Engineer: The nanobody covers a helical face and adjoining strand of ParE, a plasmid stabilization system protein from Parabacteroides.

The target is: MNNGYNIEWSDQATLDFEEIVQFLFNIWGETIVRKFVRSVDNELIRISTFPYAFPASSLKTGIRRCVLSKFNTIYYQVKDQTIYIVTIHDNRSNPELLKKKL

The starting nanobody is: QVQLQESGGGLVQAGGSLRLSCAASGTLFEFFAMGWYRQAPGKQREWVAGIGVFGQTNYADFVKGRFTISRDNAKNTVFLQMNSLKPEDTAVYYCNRARGRSADTDDPWGKGTQVTVSS

The two are predicted to dock like this:
């Protein structure tokens, strides 16, 4: 990421990513996992390039959201020259869980 | 699912350096965050450093700029460059799939590699 913004991952987002990868691998196999990982990588590039182009989340001031698919949304924060990945949320899960992660 | 083989440990004088390697087998290594851990005699295993799928790194405070984690996904290998070693760094070092900064996991551990730092 050489576009002027560093990307840092919270412990929660790291666990979220690993859970999604493990689930996709167990159910759908390697091809789907590769597609998911590539899609995350592409959106991280877009976030680092245009950090304010994605909508703000109404759930917490300073948090923005990038819809990855109908199943997952990246929640992040821009602070100085750093993009903090707060969580990669399962859009079908309990909304109260999301509020606690933000 | 991932099988792990640590190497590169040894006996070194305080202030010296070692480079640890972790060969991982199994599918999808490149899609998991990886970590280094250590266990000194009579102590609990503790997290040392982590590296994410996209190359993001983080470190325990006690290594404070002395250690560098890296990965080579083409070779399914994770490295730990350890500089300015202290006797307190004496431990068996393990790699594993990372789940945050915790050493608590149901994933199998490798045999580890012994690092001994003499004063």
């Amino acid at each position: 990421m050489n576009n002027g913004y560093n990307i840092e991952w919270s412990d929660q987002a790291t666990l979220d990513f690993e859970e999604i990868v493990q689930f996709l691998f167990n159910i759908w196999g390697e091809t789907i996992v590769r597609k998911f990982v590539r899609s995350v990588d592409n959106e991280l590039i877009r976030i680092s390039t245009f950090p304010y182009a994605f909508p703000a989340s109404s759930l917490k001031t300073g948090i923005r959201r990038c819809v990855l698919s109908k199943f997952n949304t990246i929640y992040y924060q821009v602070k100085d020259q750093t993009i903090y990945i707060v969580t990669i949320h399962d859009n079908r899960s309990n909304p109260e869980l999301l509020k606690k992660k933000l | 699912q991932v099988q792990l083989q640590e190497s590169g440990g040894g006996l070194v004088q305080a202030g010296g350096s070692l480079r640890l390697s972790c060969a991982a087998s199994g599918t999808l290594f490149e899609f998991f965050a990886m970590g280094w851990y250590r266990q000194a005699p009579g102590k609990q295993r503790e997290w040392v450093a982590g590296i994410g799928v996209f190359g993001q790194t983080n470190y325990a405070d006690f290594v404070k700029g002395r250690f560098t984690i890296s990965r080579d996904n083409a070779k399914n290998t994770v490295f730990l460059q350890m500089n300015s070693l202290k006797p307190e760094d004496t431990a068996v070092y393990y790699c594993n799939r990372a789940r945050g900064r915790s050493a608590d996991t149901d994933d199998p551990w490798g045999k580890g590699t012994q690092v001994t730092v003499s004063s």

What holds them together?

Analyst: Binder L28, F31 and F32 in CDR1 cover target V21, F25, V33 and V37, while binder E30 pairs with target R34. In CDR2, F54 sits among target W9, F17, V37, V40, D41 and L44. Numbering is sequential along each chain, with no antibody scheme. All structures and outcomes here are computed, not measured.

Engineer: How does the first round, L28->I/A33->T/V53->F, fare?

Analyst: It ranks better and becomes the baseline, the design that subsequent substitutions build on. I28 adds target V33, T33 settles against target E18, and the larger F53 in CDR2 reaches target V37 as well as F17. Fuller hydrophobic coverage may explain the gain, though no substitution is isolated.

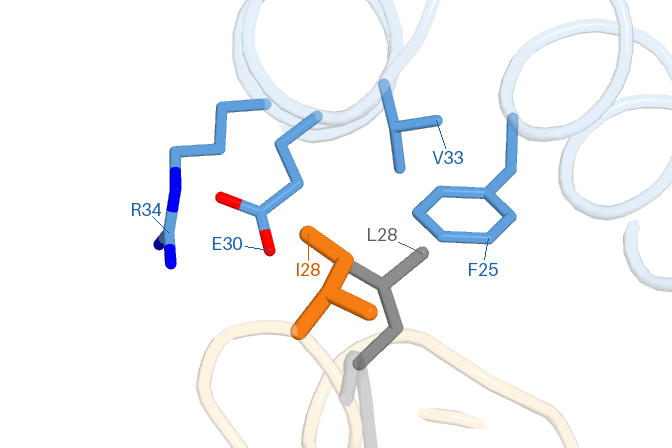
L28->I beside target F25, E30, V33 and R34, with the old side chain gray, the new orange and the target's residues blue. In every panel, a dashed line is a polar contact in that particular model; the discussion ignores those that don't recur across predictions.

Engineer: What about T33->A/F53->P?

Analyst: Predicted binding is weaker. A33 still meets target E18, but P53 loses target V37, and binder F31 loses target V33. Proline probably lacks the phenyl ring's reach.

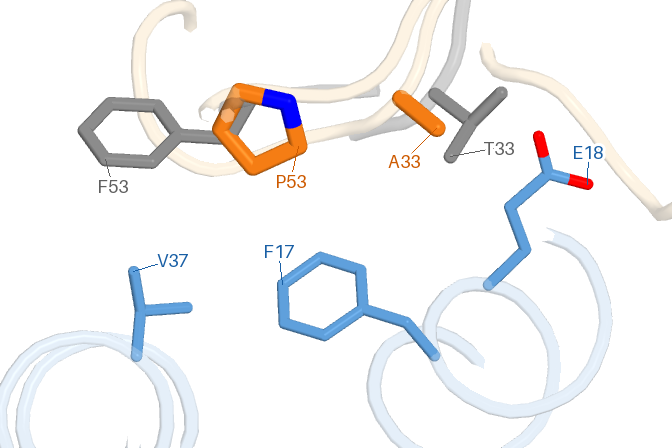
T33->A/F53->P near target F17, E18 and V37.

Engineer: And F54->I/N58->R/G100->R?

Analyst: It ranks far worse, with no reliable placement on the target. Previously, F54 filled a hydrophobic patch, N58 grazed target D11 and T14, and G100 in CDR3 made a backbone hydrogen bond to target E18. Any of the three could be responsible.

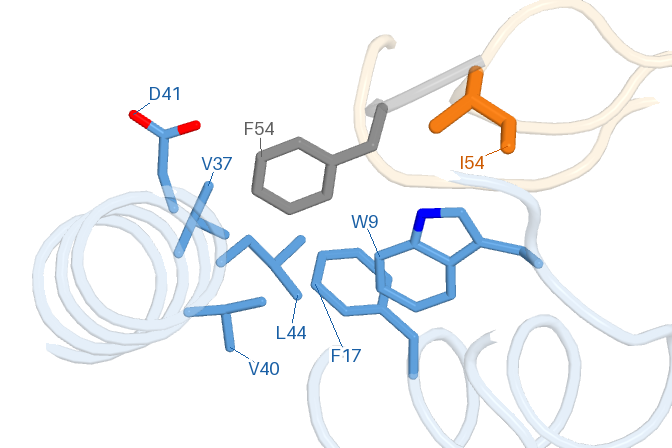
F54->I among target W9, F17, V37 and L44.

Engineer: What does F32->Y/R101->G do?

Analyst: It is predicted to destabilize the complex greatly, leaving the pose uncertain. It adds a hydroxyl to a ring lying against hydrophobic target V21 and F25, and removes a CDR3 salt bridge to target D11. Either could be costly.

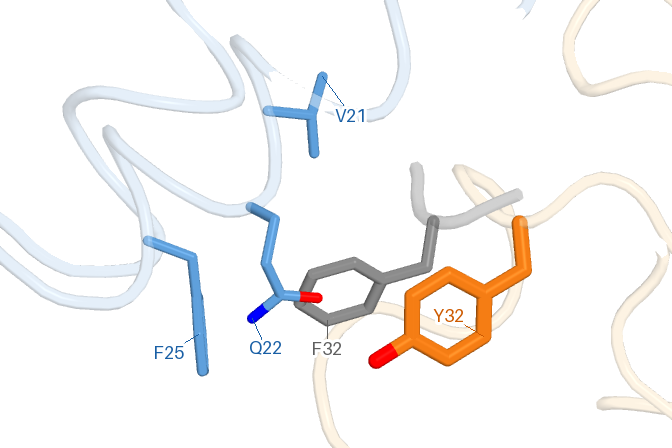
F32->Y beside target V21, Q22 and F25.

Engineer: How about T27->I/F54->W/R97->S?

Analyst: Predicted binding is much weaker, and no dependable pose emerges. T27 in CDR1 only brushed target E30 and R34, as R97 in CDR3 did target F25, whereas F54 was extensively packed. Those contacts cannot identify the cause.

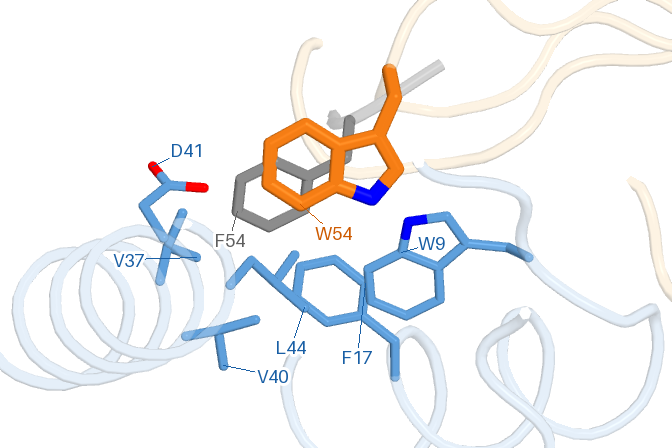
F54->W among target W9, F17, V37 and L44.

Engineer: And E30->D/F54->W?

Analyst: It is predicted to be tolerated, ranking about level, so the baseline stays. D30 grazes target R34 as the glutamate did, and W54 keeps the phenylalanine's partners. The larger ring evidently can fit, which points to T27->I, R97->S or the combination in the previous round.

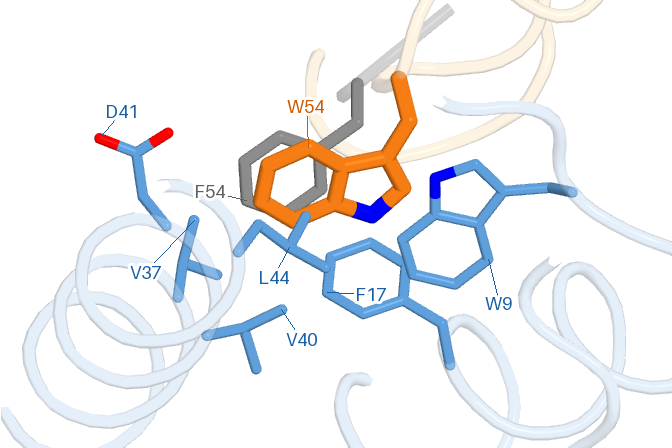
F54->W with target W9, F17, V40 and D41.

Engineer: What about F53->L alone?

Analyst: It is expected to reduce affinity sharply. F53 spanned target F17 and V37, while the leucine variant has no trustworthy pose. Hydrophobicity alone seems insufficient without the ring's size and flat shape.

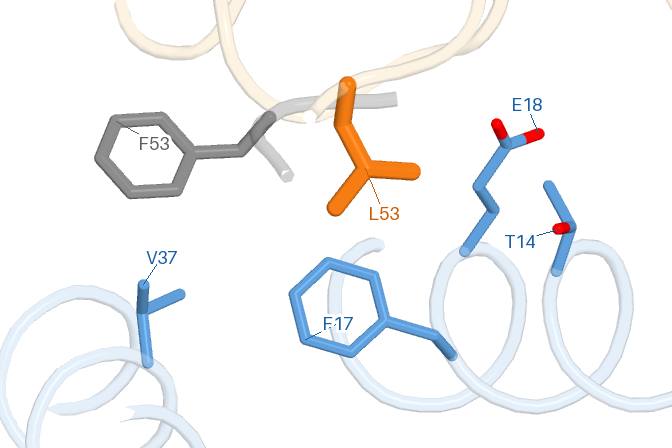
F53->L near target T14, F17, E18 and V37.

Engineer: And T33->V?

Analyst: It ranks far worse and cannot be placed reliably. Valine nearly matches threonine's shape but replaces its hydroxyl with a methyl, suggesting that the neighboring carboxylate of target E18 needs a polar partner.

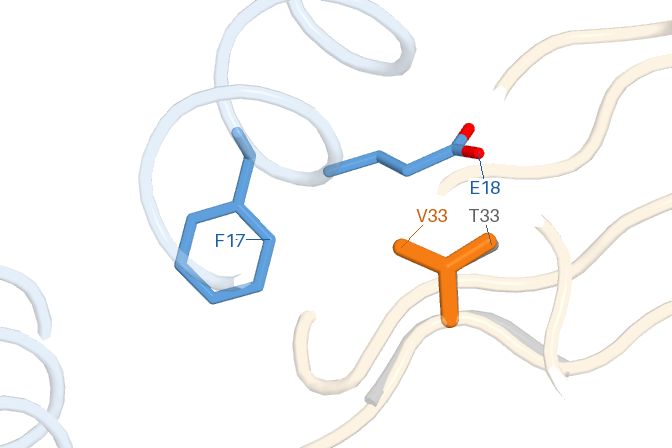
T33->V laid onto the earlier pose, beside target F17 and E18.

Engineer: What happens with G52->N/F54->P?

Analyst: The pair is predicted to stabilize the complex and is carried forward. N52 in CDR2 lightly meets target W9 and T14, and P54 retains only target W9. However, binder Q56 now contacts target E8 and hydrogen-bonds to the target's W9 backbone, while binder R97 bonds to target Q22. A stiffer loop may favor these contacts enough to offset the lost packing.

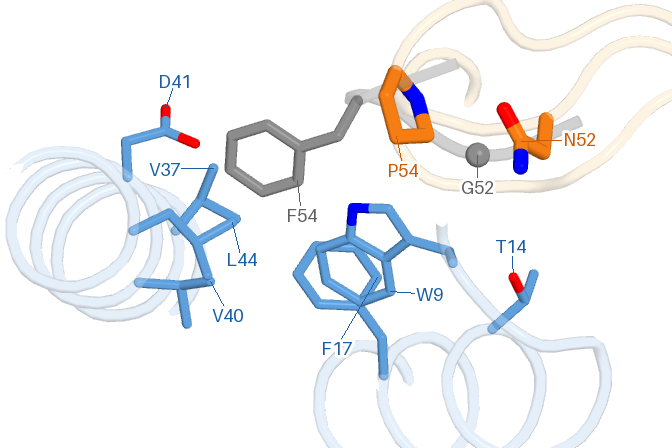
G52->N/F54->P near target W9, T14, F17 and V37.

Engineer: And I28->A/N52->P/F53->S?

Analyst: It ranks worse, and the pose moves. A28 trades target F25 and V33 for target E30, P52 rests on target T14, and S53 loses target V37 and scarcely reaches F17. Shrinking two hydrophobic side chains plausibly loosens the fit.

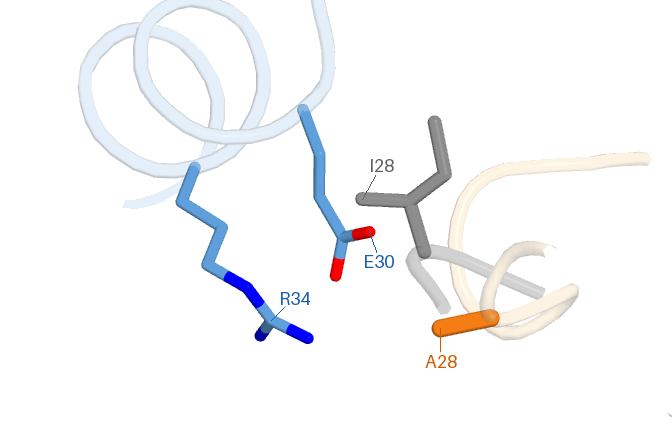
I28->A near target E30 and R34, with the old binder laid onto the new pose.

Engineer: How does F31->L/Q56->N/R99->G fare?

Analyst: It is predicted to be very damaging, with no credible pose. F31 covered target V21, V33, R34 and V37, Q56 held the target's strand, and R99 in CDR3 merely skimmed target L15. The shorter L31 and N56 may not reach their partners.

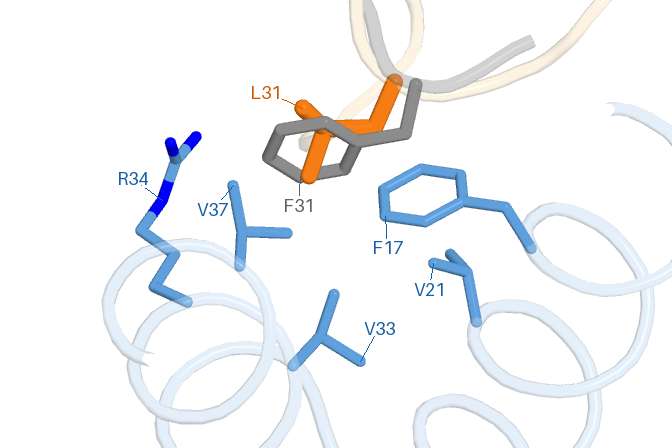
F31->L among target V21, V33, R34 and V37.

Engineer: What about E30->D/P54->G?

Analyst: Predicted binding is weaker. D30 preserves the salt bridge to target R34, but G54 loses target W9, and binder F53 exchanges target V37 for W9. Glycine's flexibility is a plausible cause, though it is not isolated.

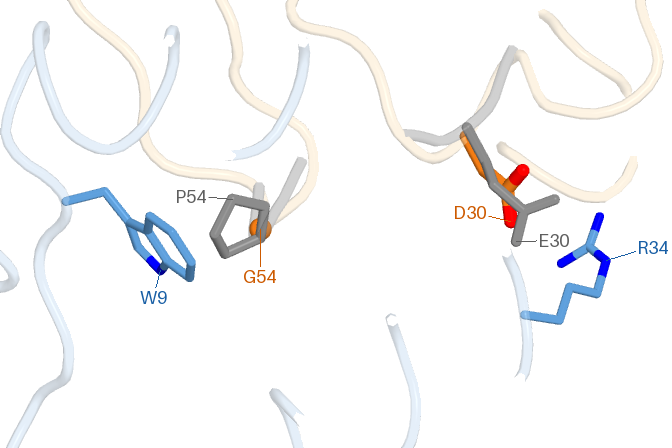
E30->D/P54->G with target W9 and R34.

Engineer: And T27->K/E30->F/R99->G?

Analyst: It ranks about the same and is not kept. F30 forfeits the salt bridge, while K27 gains a backbone hydrogen bond to target R34 and binder N52 bonds to target T14, perhaps compensating. G99 gives up only a faint contact with target L15.

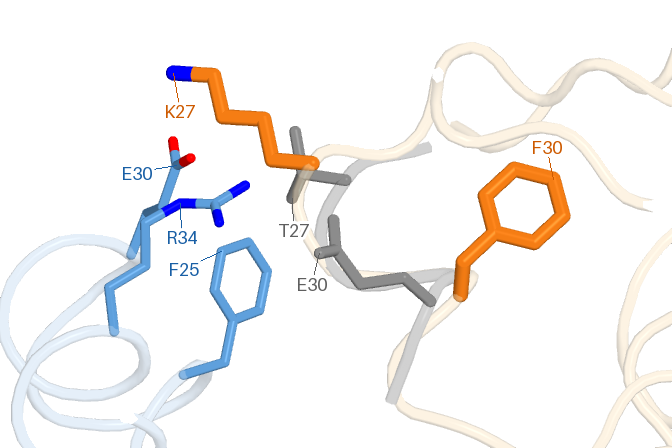
T27->K/E30->F near target F25, E30 and R34.

Engineer: What does G55->R do?

Analyst: It is expected to enhance affinity and joins the baseline. Neither residue at this CDR2 position contacts the target steadily, so the effect appears indirect. Elsewhere, binder T27 gains a backbone hydrogen bond to target R34, binder F31 reaches target F17, and binder N52 bonds to target T14. Replacing glycine may restrain the loop.

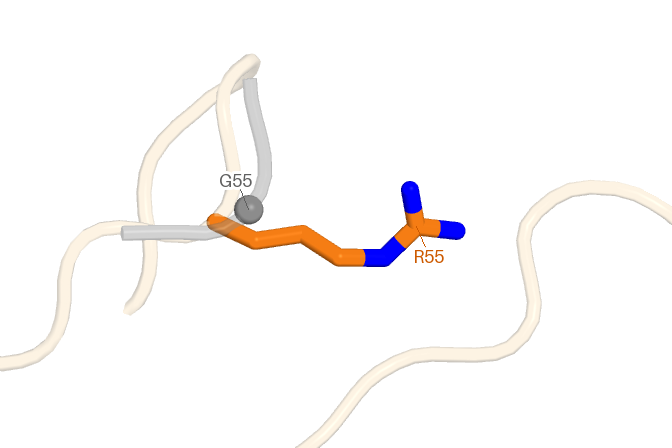
G55->R, with no target residue close enough to draw.

Engineer: And T33->A/F53->S?

Analyst: Predicted binding is far weaker. A33 keeps the backbone hydrogen bond to target E18 but lacks threonine's side-chain bond, and S53 abandons target W9, F17 and V37. Both losses fit the earlier single substitutions at these positions.

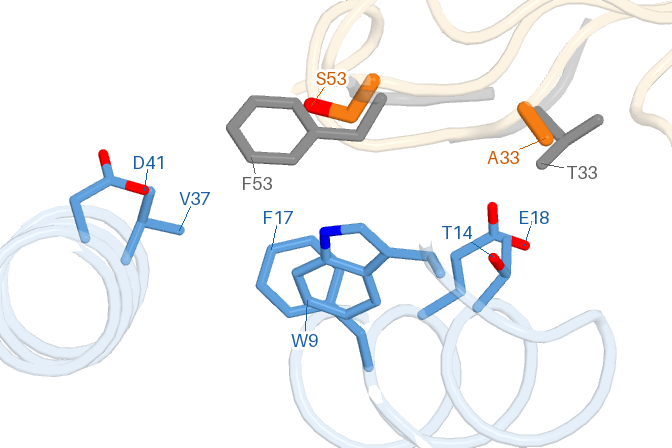
T33->A/F53->S near target W9, F17, E18 and V37.

Engineer: How about F32->I?

Analyst: It is predicted to destabilize the complex severely. F32 lay across target E18, V21 and Q22, whereas I32 keeps only E18, and the hydrogen bonds from binder T27 and N52 disappear. A branched side chain apparently cannot cover this stretch of helix as a ring does.

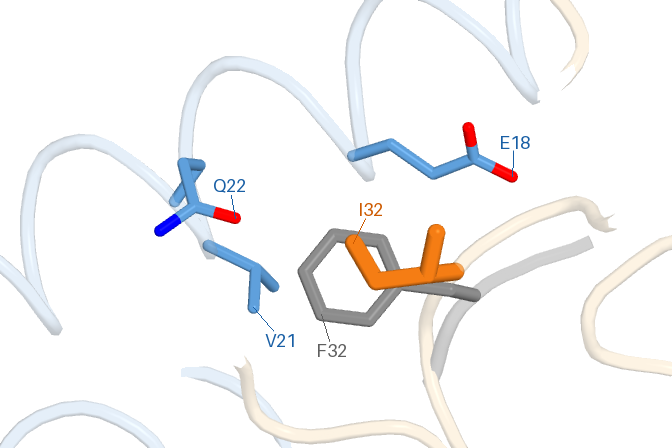
F32->I beside target E18, V21 and Q22.

Engineer: And I28->Y/R97->T?

Analyst: That round ranks worse. Y28 retains target F25 but loses V33, and T97 drops the hydrogen bond to target Q22. Poorer fit at one position and shorter reach at the other could both contribute.

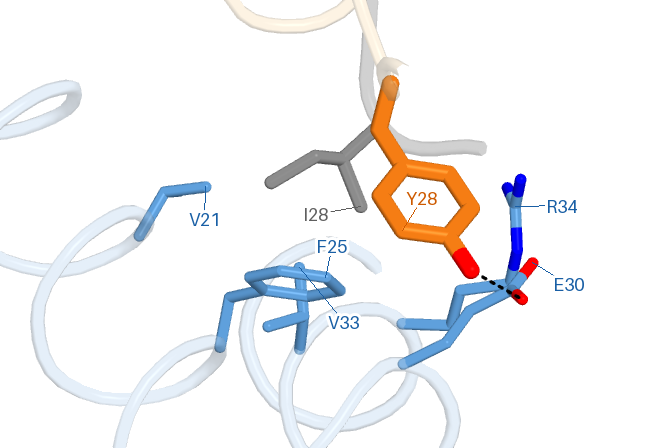
I28->Y near target F25, E30 and V33.

Engineer: What about F31->M/F32->W?

Analyst: It is expected to reduce affinity greatly. M31 loses target F17 and V33, and W32 loses target E18. Both remain hydrophobic, so shape probably matters here.

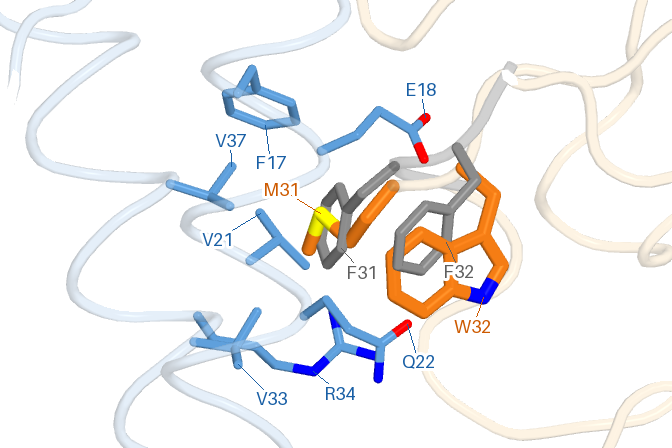
F31->M/F32->W among target F17, E18, V21 and V33.

Engineer: And T27->G/T33->D/R99->P?

Analyst: It is predicted to be highly damaging, leaving the pose unresolved. T27 engaged target E30 and R34, T33 bonded to target E18, and R99 had no lasting contact. Aspartate may repel target E18, while glycine and proline could alter the loops.

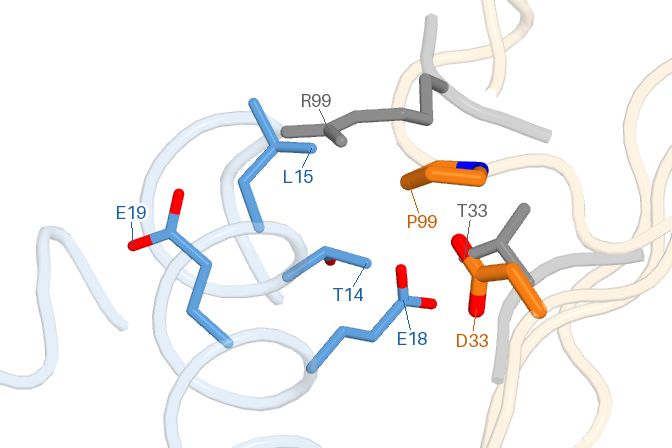
T33->D/R99->P near target T14, L15, E18 and E19.

Engineer: Which design is best overall?

Analyst: The one carrying L28->I/A33->T/G52->N/V53->F/F54->P/G55->R. It ranks far better than the start, with a moderately confident predicted interface.

Its sequence is: QVQLQESGGGLVQAGGSLRLSCAASGTIFEFFTMGWYRQAPGKQREWVAGINFPRQTNYADFVKGRFTISRDNAKNTVFLQMNSLKPEDTAVYYCNRARGRSADTDDPWGKGTQVTVSS

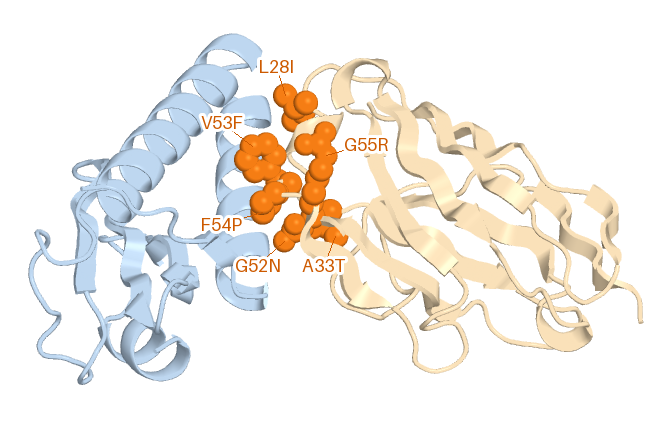
The final complex, with the target pale blue, the binder pale orange and side chains that differ from the start as orange spheres.

Engineer: So what does this target want from a binder?

Analyst: The predictions favor phenylalanines at binder positions 31, 32 and 53, covering the hydrophobic face around target F17, V21 and V37, with binder I28 against target F25 and V33. Around them, they favor hydrogen-bonding side chains: T33 for target E18, N52 for target T14, Q56 for the target's W9 backbone and R97 for target Q22. In CDR2 they prefer P54, alongside N52, and arginine over glycine at 55. The salt bridge from binder E30 appears replaceable. They argue against shrinking the three rings or making them aliphatic, removing the hydroxyl at 33, and putting glycine at 54.